Student: The target is a succinoglycan biosynthesis protein from Asticcacaulis, possibly a single domain of it.

Target sequence: MLAALAACKPAPSSSPQESKLETGTLSGEAEAIDGDSLRVDGVEVRLEGVDAFEYDQRCGAFACGEAASRQLKRLVAGAEVVCDPQGEDRYGRILAFCAVEGRDLGEAQVRAGLALAYRRYSDRYVAAEETAKRTRTGAWAYEVRAPEDFRHSQ

Starting minibinder: MEEKLKKEMEKYAEKYAKIVKKLREEGKEEEITEEFEEIISEIREELGAIIYAYEDGDSYVVVLQPYDEPDKEYVFTITIEGDKVDVSVEVEKI

Backbone model:
Amino acid sequence: MLAALAACKPAPSSSPQESKLETGTLSGEAEAIDGDSLRVDGVEVRLEGVDAFEYDQRCGAFACGEAASRQLKRLVAGAEVVCDPQGEDRYGRILAFCAVEGRDLGEAQVRAGLALAYRRYSDRYVAAEETAKRTRTGAWAYEVRAPEDFRHSQ
Amino acid sequence: MEEKLKKEMEKYAEKYAKIVKKLREEGKEEEITEEFEEIISEIREELGAIIYAYEDGDSYVVVLQPYDEPDKEYVFTITIEGDKVDVSVEVEKI
Repeated sequence: MLAALAACKPAPSSSPQESKLETGTLSGEAEAIDGDSLRVDGVEVRLEGVDAFEYDQRCGAFACGEAASRQLKRLVAGAEVVCDPQGEDRYGRILAFCAVEGRDLGEAQVRAGLALAYRRYSDRYVAAEETAKRTRTGAWAYEVRAPEDFRHSQ
Repeated sequence: MEEKLKKEMEKYAEKYAKIVKKLREEGKEEEITEEFEEIISEIREELGAIIYAYEDGDSYVVVLQPYDEPDKEYVFTITIEGDKVDVSVEVEKI
């Protein structure tokens, strides 16, 4: 006589976790980590589709990395940040589009000339980057080196 | 120096606000980007390097490094409501 020890209750079917969006939105108070990363309600998030200058990076005489960090800090100070997760990177960080009162944070960084549009992954910020280039805003008034190239030269 | 730069920035903001109001009333919002670019170019020629400029609803943030004060950033917050302009400034040493 085989006694099956099935102490399993069915998974909670009353949970809306099978709906697409109910588990994906993250919101709360935030702290900037650097120019394209922040902590929202204790959760580390990387802004999708942008690549901000690294903290110790300079664009000629302009400290573009520190400016990128100061800008993100300014944008999120005292505000509720709402993020729409897009996935996770290989290190387990949440990749997301984040906004404050409907203002997209990735777009703000790119329009300020403090981040590049990461075209390989998204077309979302290309127009903002072109505007920053035209107005010579932020790093575009100086010598621009892609953050990816800066990282590889370290 | 701060109050002088604030007055100059108020001048540019008032100019921009009048142009934007007229363009919107005429249904020519597509021309606003070109006018913004022209204003930014004028500020850069007269006052200093613009570190960045950003729109946030009815507000704008302009960060300026004056040519004669390269160790400072002037952070202007500019609110435009119709034809009213309000400018505040904070100075950061860099």

How does this design sit?

Tutor: All structures and binding effects here are computed, not measured, and may be mistaken. On the binder's first strand, Ile51, Tyr52 and Tyr54 lie against target Phe62, Gln71, Ala112, Arg103 and Arg111. Its second helix meets target Arg134 to Arg136 through Glu37 and Arg44. Binder Glu55, Asp56, Glu73 and Glu92 form salt bridges with target Arg111, Arg103, Arg70 and Arg74, respectively.

Student: What happens with binder Ala53 to Gln, Glu92 to Phe and Ile94 to Val?

Tutor: Predicted binding is reduced, and the candidate cannot be placed reliably. Phe92 cannot keep the fourth strand's salt bridge to target Arg74, and Gln53 adds bulk where alanine grazes target Ala112 and Thr137. Either could matter, as could shortening residue 94.

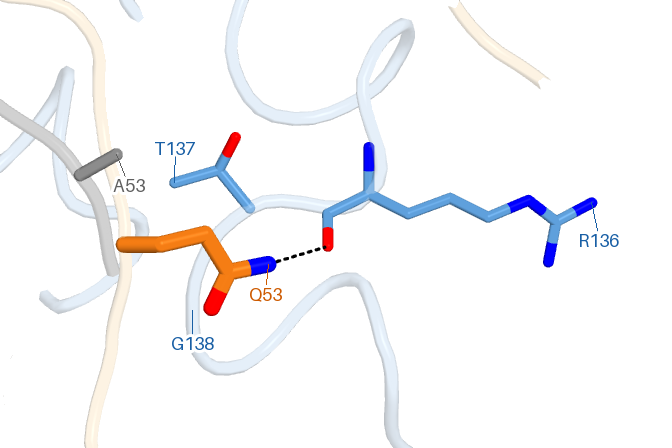
Ala53 to Gln near target Arg136, Thr137 and Gly138, with the old side chain gray, the new orange and target residues blue. The close-ups each come from a single predicted structure, whose polar contacts are dashed; the discussion ignores those that don't recur across predictions.

Student: And Glu73 to Ile, on the third strand?

Tutor: It is inferior by the score, with no dependable pose. Isoleucine suits a strand but cannot pair with target Arg70 as glutamate does, so the missing charge is a likely cause.

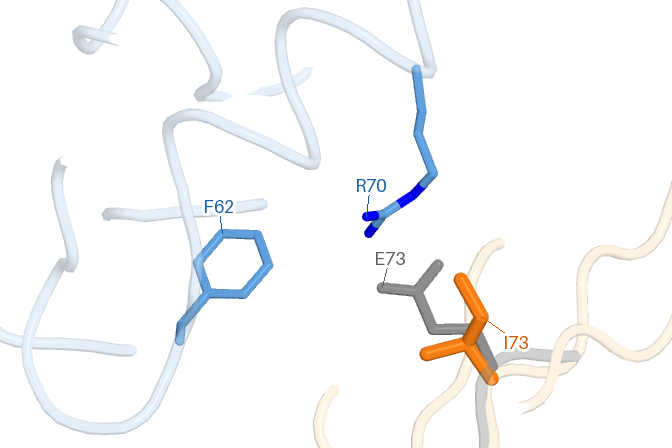
Glu73 to Ile, overlaid on the earlier pose, with target Phe62 and Arg70.

Student: What about Thr33 to Glu, in the second helix?

Tutor: Predicted binding is improved, making this the current lead. Threonine brushes target Arg134, while glutamate brushes target Thr131, which explains little. Glutamate may better suit the helix and the target's positive surface.

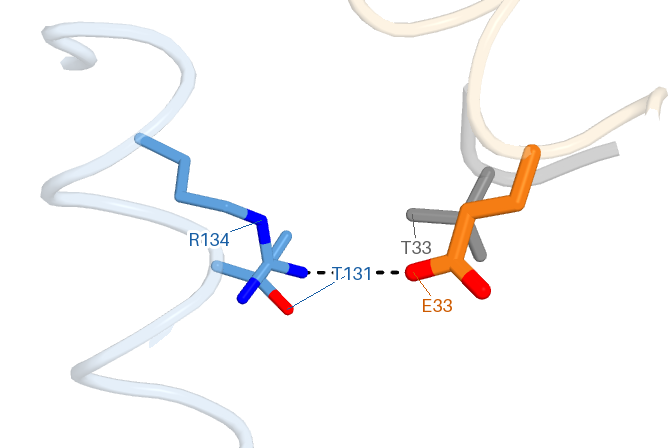
Thr33 to Glu with target Thr131 and Arg134.

Student: How do Tyr54 to Asp and Tyr67 to Arg fare?

Tutor: Predicted binding is greatly reduced, and the pose becomes uncertain. Aspartate could complement target Arg103 in charge, but lacks the ring that Tyr54 rests against it. Loop residue Tyr67 only skims target Tyr142, though neither edit can be singled out.

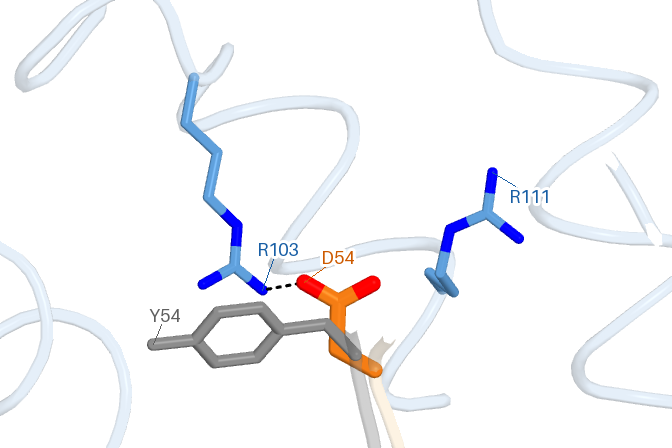
Tyr54 to Asp with target Arg103 and Arg111.

Student: What does Asp56 to Ser do?

Tutor: This candidate is inferior by the score. In the current lead, Asp56 only grazes target Arg103 from the end of the first strand; serine lightly touches that residue and target Glu101. A lost charge attraction is possible, but the contacts hardly settle it.

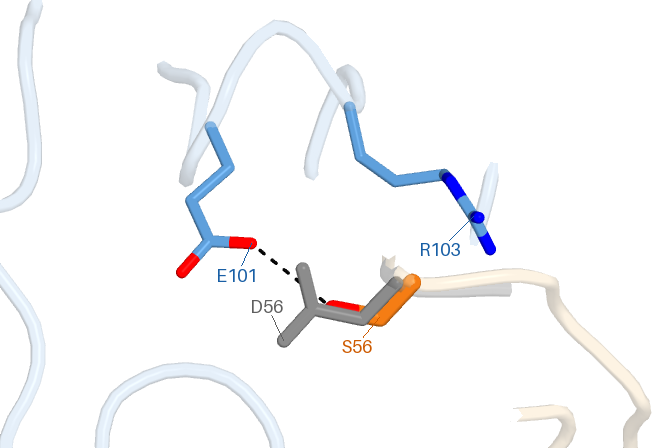
Asp56 to Ser, overlaid on the new pose, with target Glu101 and Arg103.

Student: Suppose Ala49 and Ile94 both change to Thr?

Tutor: Predicted binding is reduced, with no convincing placement. Ala49, on the first strand, nestles against target Tyr142, and the terminal Ile94 leans on target Arg70. Threonine may be too bulky for the first spot or too polar for the second.

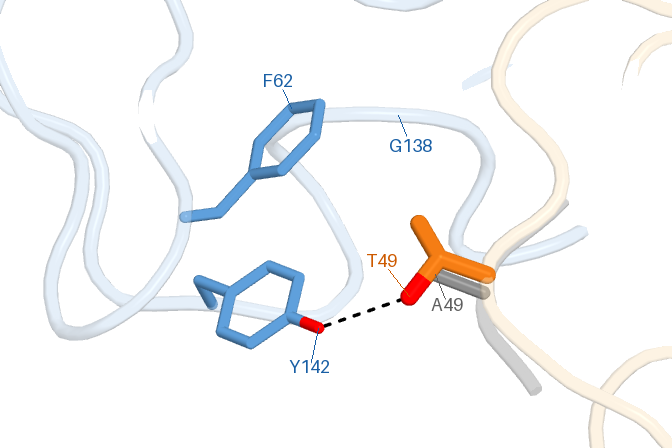
Ala49 to Thr with target Phe62, Gly138 and Tyr142.

Student: What comes of Arg44 to Gln with Glu73 to Leu?

Tutor: The candidate is far inferior by the score and has no settled pose. Arg44 hydrogen-bonds to the backbone of target Thr135 and lies along target Arg136, while Glu73 bridges target Arg70 and Arg74 in the current lead. Both anchors change at once, and leucine can form neither salt bridge.

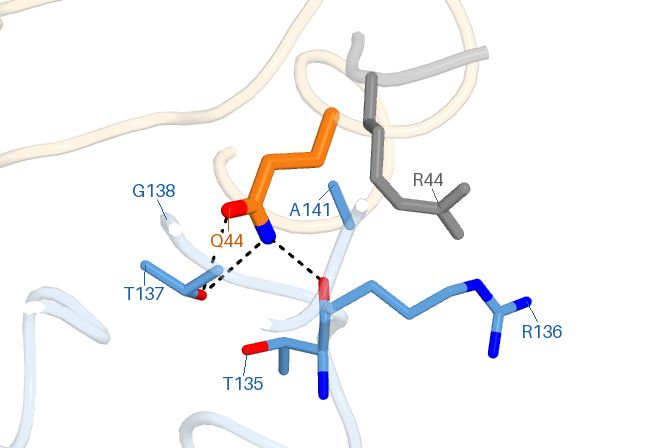
Arg44 to Gln with target Thr135, Arg136 and Ala141.

Student: And Arg44 to Gln alone?

Tutor: Predicted binding is reduced, though a pose remains. Glutamine keeps the bond to target Thr135, and binder Gln65 gains one to target Tyr142, but the packing along target Arg136 disappears. That packing apparently outweighs the repulsion between two arginines. The larger drop with Leu73 also points to the value of Glu73.

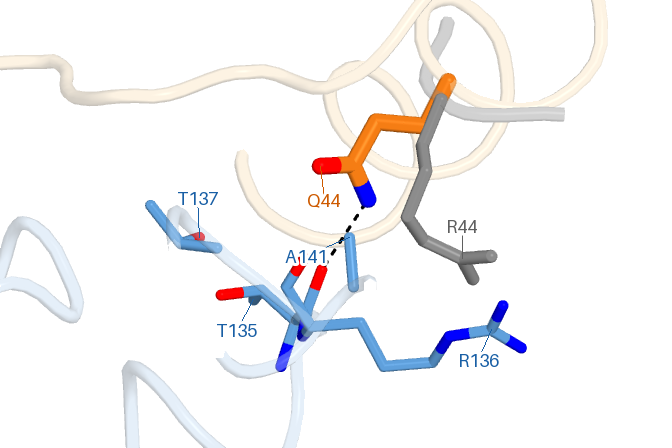
Arg44 to Gln with target Thr135, Arg136 and Thr137.

Student: How about Ser41 to Glu, Ile50 to Val and Val62 to Ile?

Tutor: Superior by the score, this becomes the current lead. Binder residues 41 and 62 make no lasting target contact before or after. Val50 lies against target Phe62, Gly138 and Tyr142, and the backbone hydrogen bond to Gly138 passes from binder residue 50 to Ile51. Binder Tyr52 gains target Phe62 and Leu114, while Tyr54 leaves target Arg103. The smaller valine may let the strand settle more snugly, but the three edits share the credit.

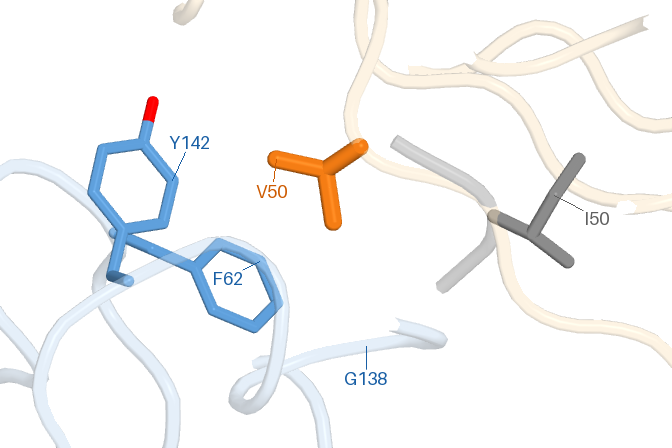
Ile50 to Val, overlaid on the new pose, with target Phe62, Gly138 and Tyr142.

Student: What about Glu55 to Ala and Asp58 to Glu?

Tutor: Predicted binding is sharply reduced. Glu55, now paired with target Arg103, loses its salt bridge and packing as alanine, and loop residue 58 loses a faint touch on that arginine. The binder shifts, giving up Arg44's hydrogen bond and some Val50 packing. New contacts, including binder Glu41 with target Arg136, evidently do not compensate.

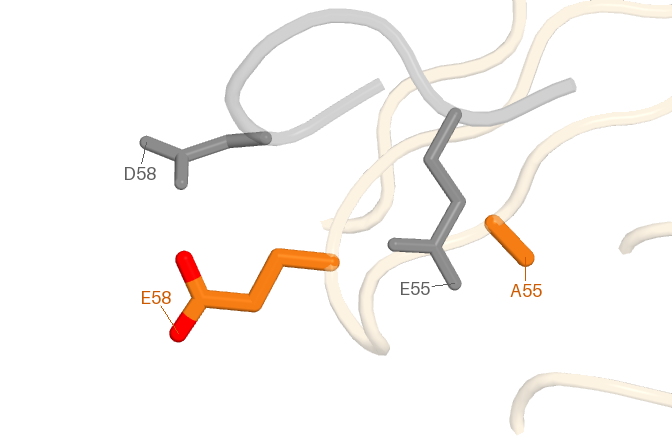
Glu55 to Ala and Asp58 to Glu, overlaid on the new pose, with no target residue near enough to draw.

Student: And Ile51 to Leu, Glu73 to Ala and Ile94 to Phe?

Tutor: By the score it is far inferior, with no trustworthy pose. Alanine cannot bridge target Arg70 and Arg74. Leu51 might also disturb the strand's backbone bond to target Gly138, and Phe94 might fit less well against Arg70.

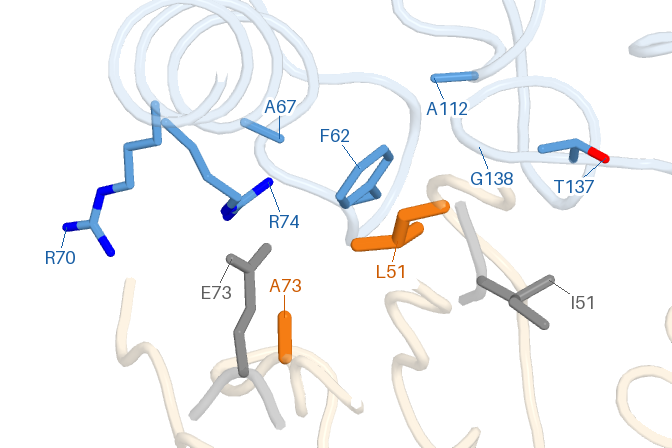
Ile51 to Leu and Glu73 to Ala with target Phe62, Arg70, Arg74 and Gly138.

Student: What if Tyr52 and Tyr67 both change to Phe?

Tutor: Predicted binding is greatly reduced, leaving the placement unresolved. Each ring loses only a hydroxyl. Tyr52 sits among target Phe62, Gln71, Ala112, Leu114 and Gly138, whereas Tyr67 just brushes target Ala141 and Tyr142. That makes Tyr52 the likelier cause, but neither hydroxyl shows a hydrogen bond to the target that would explain it.

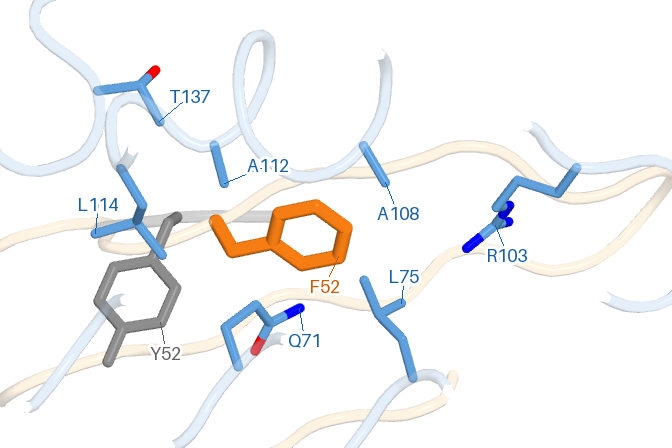
Tyr52 to Phe with target Gln71, Ala112 and Leu114.

Student: How does Arg44 to Tyr with Glu73 to Lys do?

Tutor: It is much inferior by the score and finds no reliable pose. Lysine brings positive charge toward target Arg70 and Arg74, probably turning attraction into repulsion. A rigid tyrosine may also fail to reproduce arginine's reach to target Thr135.

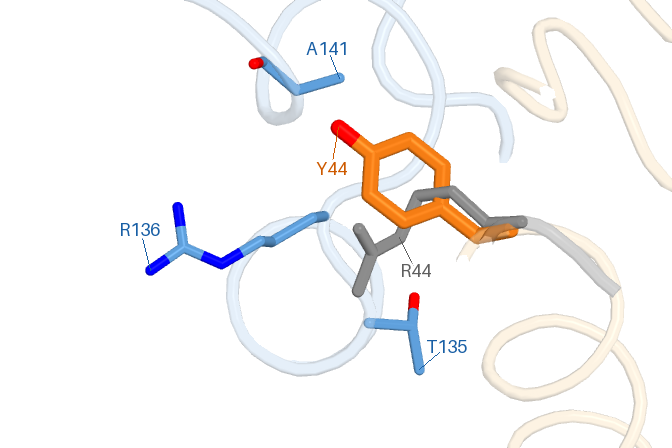
Arg44 to Tyr, overlaid on the earlier pose, with target Thr135, Arg136 and Ala141.

Student: And Arg44 to Pro, Val50 to Asn and Glu73 to Gln?

Tutor: Predicted binding is heavily reduced, with no clear placement. Proline tends to break helices and cannot donate the bond to target Thr135. Asparagine puts a polar group against target Phe62 and Tyr142, and glutamine lacks the charge for either salt bridge. Any of these could contribute.

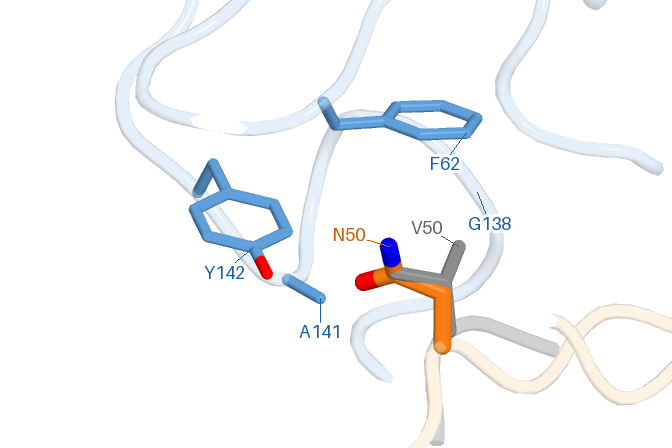
Val50 to Asn, overlaid on the earlier pose, with target Phe62, Gly138 and Tyr142.

Student: What happens with Gly48 to Lys and Asp56 to Ser?

Tutor: Predicted binding is greatly improved, and this becomes the current lead. Loop residue 48 has no lasting target contact either way, and residue 56 still just grazes target Arg103. The pose shifts, however: binder Tyr52 reaches target Ala67, Gly57's backbone hydrogen-bonds to target Glu101, and Tyr60 meets target Leu5. Ser56 alone is inferior in an earlier design, so its effect may depend on Lys48 or the intervening edits, or Lys48 may drive the gain.

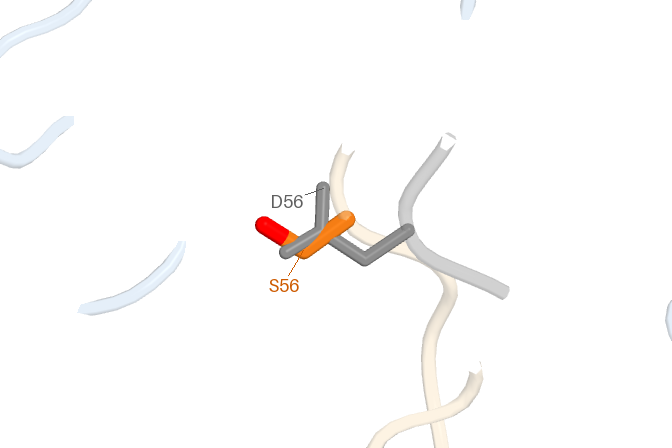
Asp56 to Ser, overlaid on the new pose, with no target residue near enough to draw.

Student: Which design is best overall?

Tutor: That last candidate, which is far superior to the start by the score and has a confidently modelled interface. It carries Glu33, Glu41, Lys48, Val50, Ser56 and Ile62.

Final sequence: MEEKLKKEMEKYAEKYAKIVKKLREEGKEEEIEEEFEEIIEEIREELKAVIYAYESGDSYVIVLQPYDEPDKEYVFTITIEGDKVDVSVEVEKI

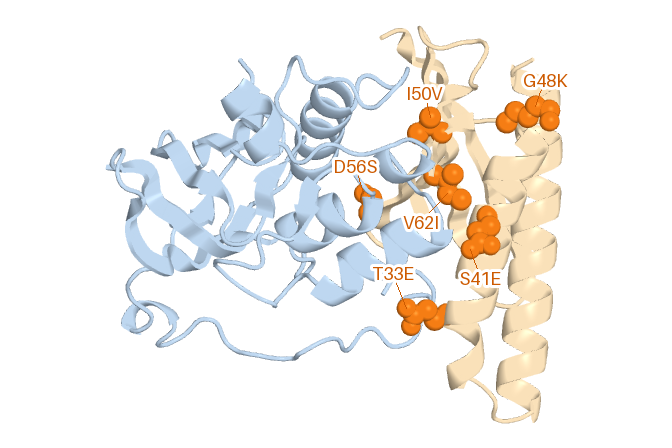
The final complex, with the target pale blue, the binder pale orange and side chains differing from the start as orange spheres.

Student: So what does this target want from a binder?

Tutor: The predictions favor a snug first strand surrounded by charged anchors. On that strand, they favor a compact hydrophobic residue at 50 against target Phe62 and Tyr142, a backbone bond from 51 to target Gly138, and tyrosines at 52 and 54 around target Gln71, though these preferences rest on combined edits.

Acidic side chains face the target's arginines: binder Glu73 with Arg70 and Arg74, Glu92 with Arg74, Glu55 with Arg103, and Glu37 with Arg134. Single edits support keeping Glu73 and the long Arg44 beside target Thr135 and Arg136, and placing glutamate at 33. In the final model, binder Tyr16, Glu33, Phe36 and Tyr60 also hold the target's N-terminal residues.

The predictions argue against neutral or positive residues at 73 and against replacing Arg44. More tentatively, they disfavor removing the charge at 55 or 92, putting polar residues at 49 or 50, and giving up the strand's tyrosines.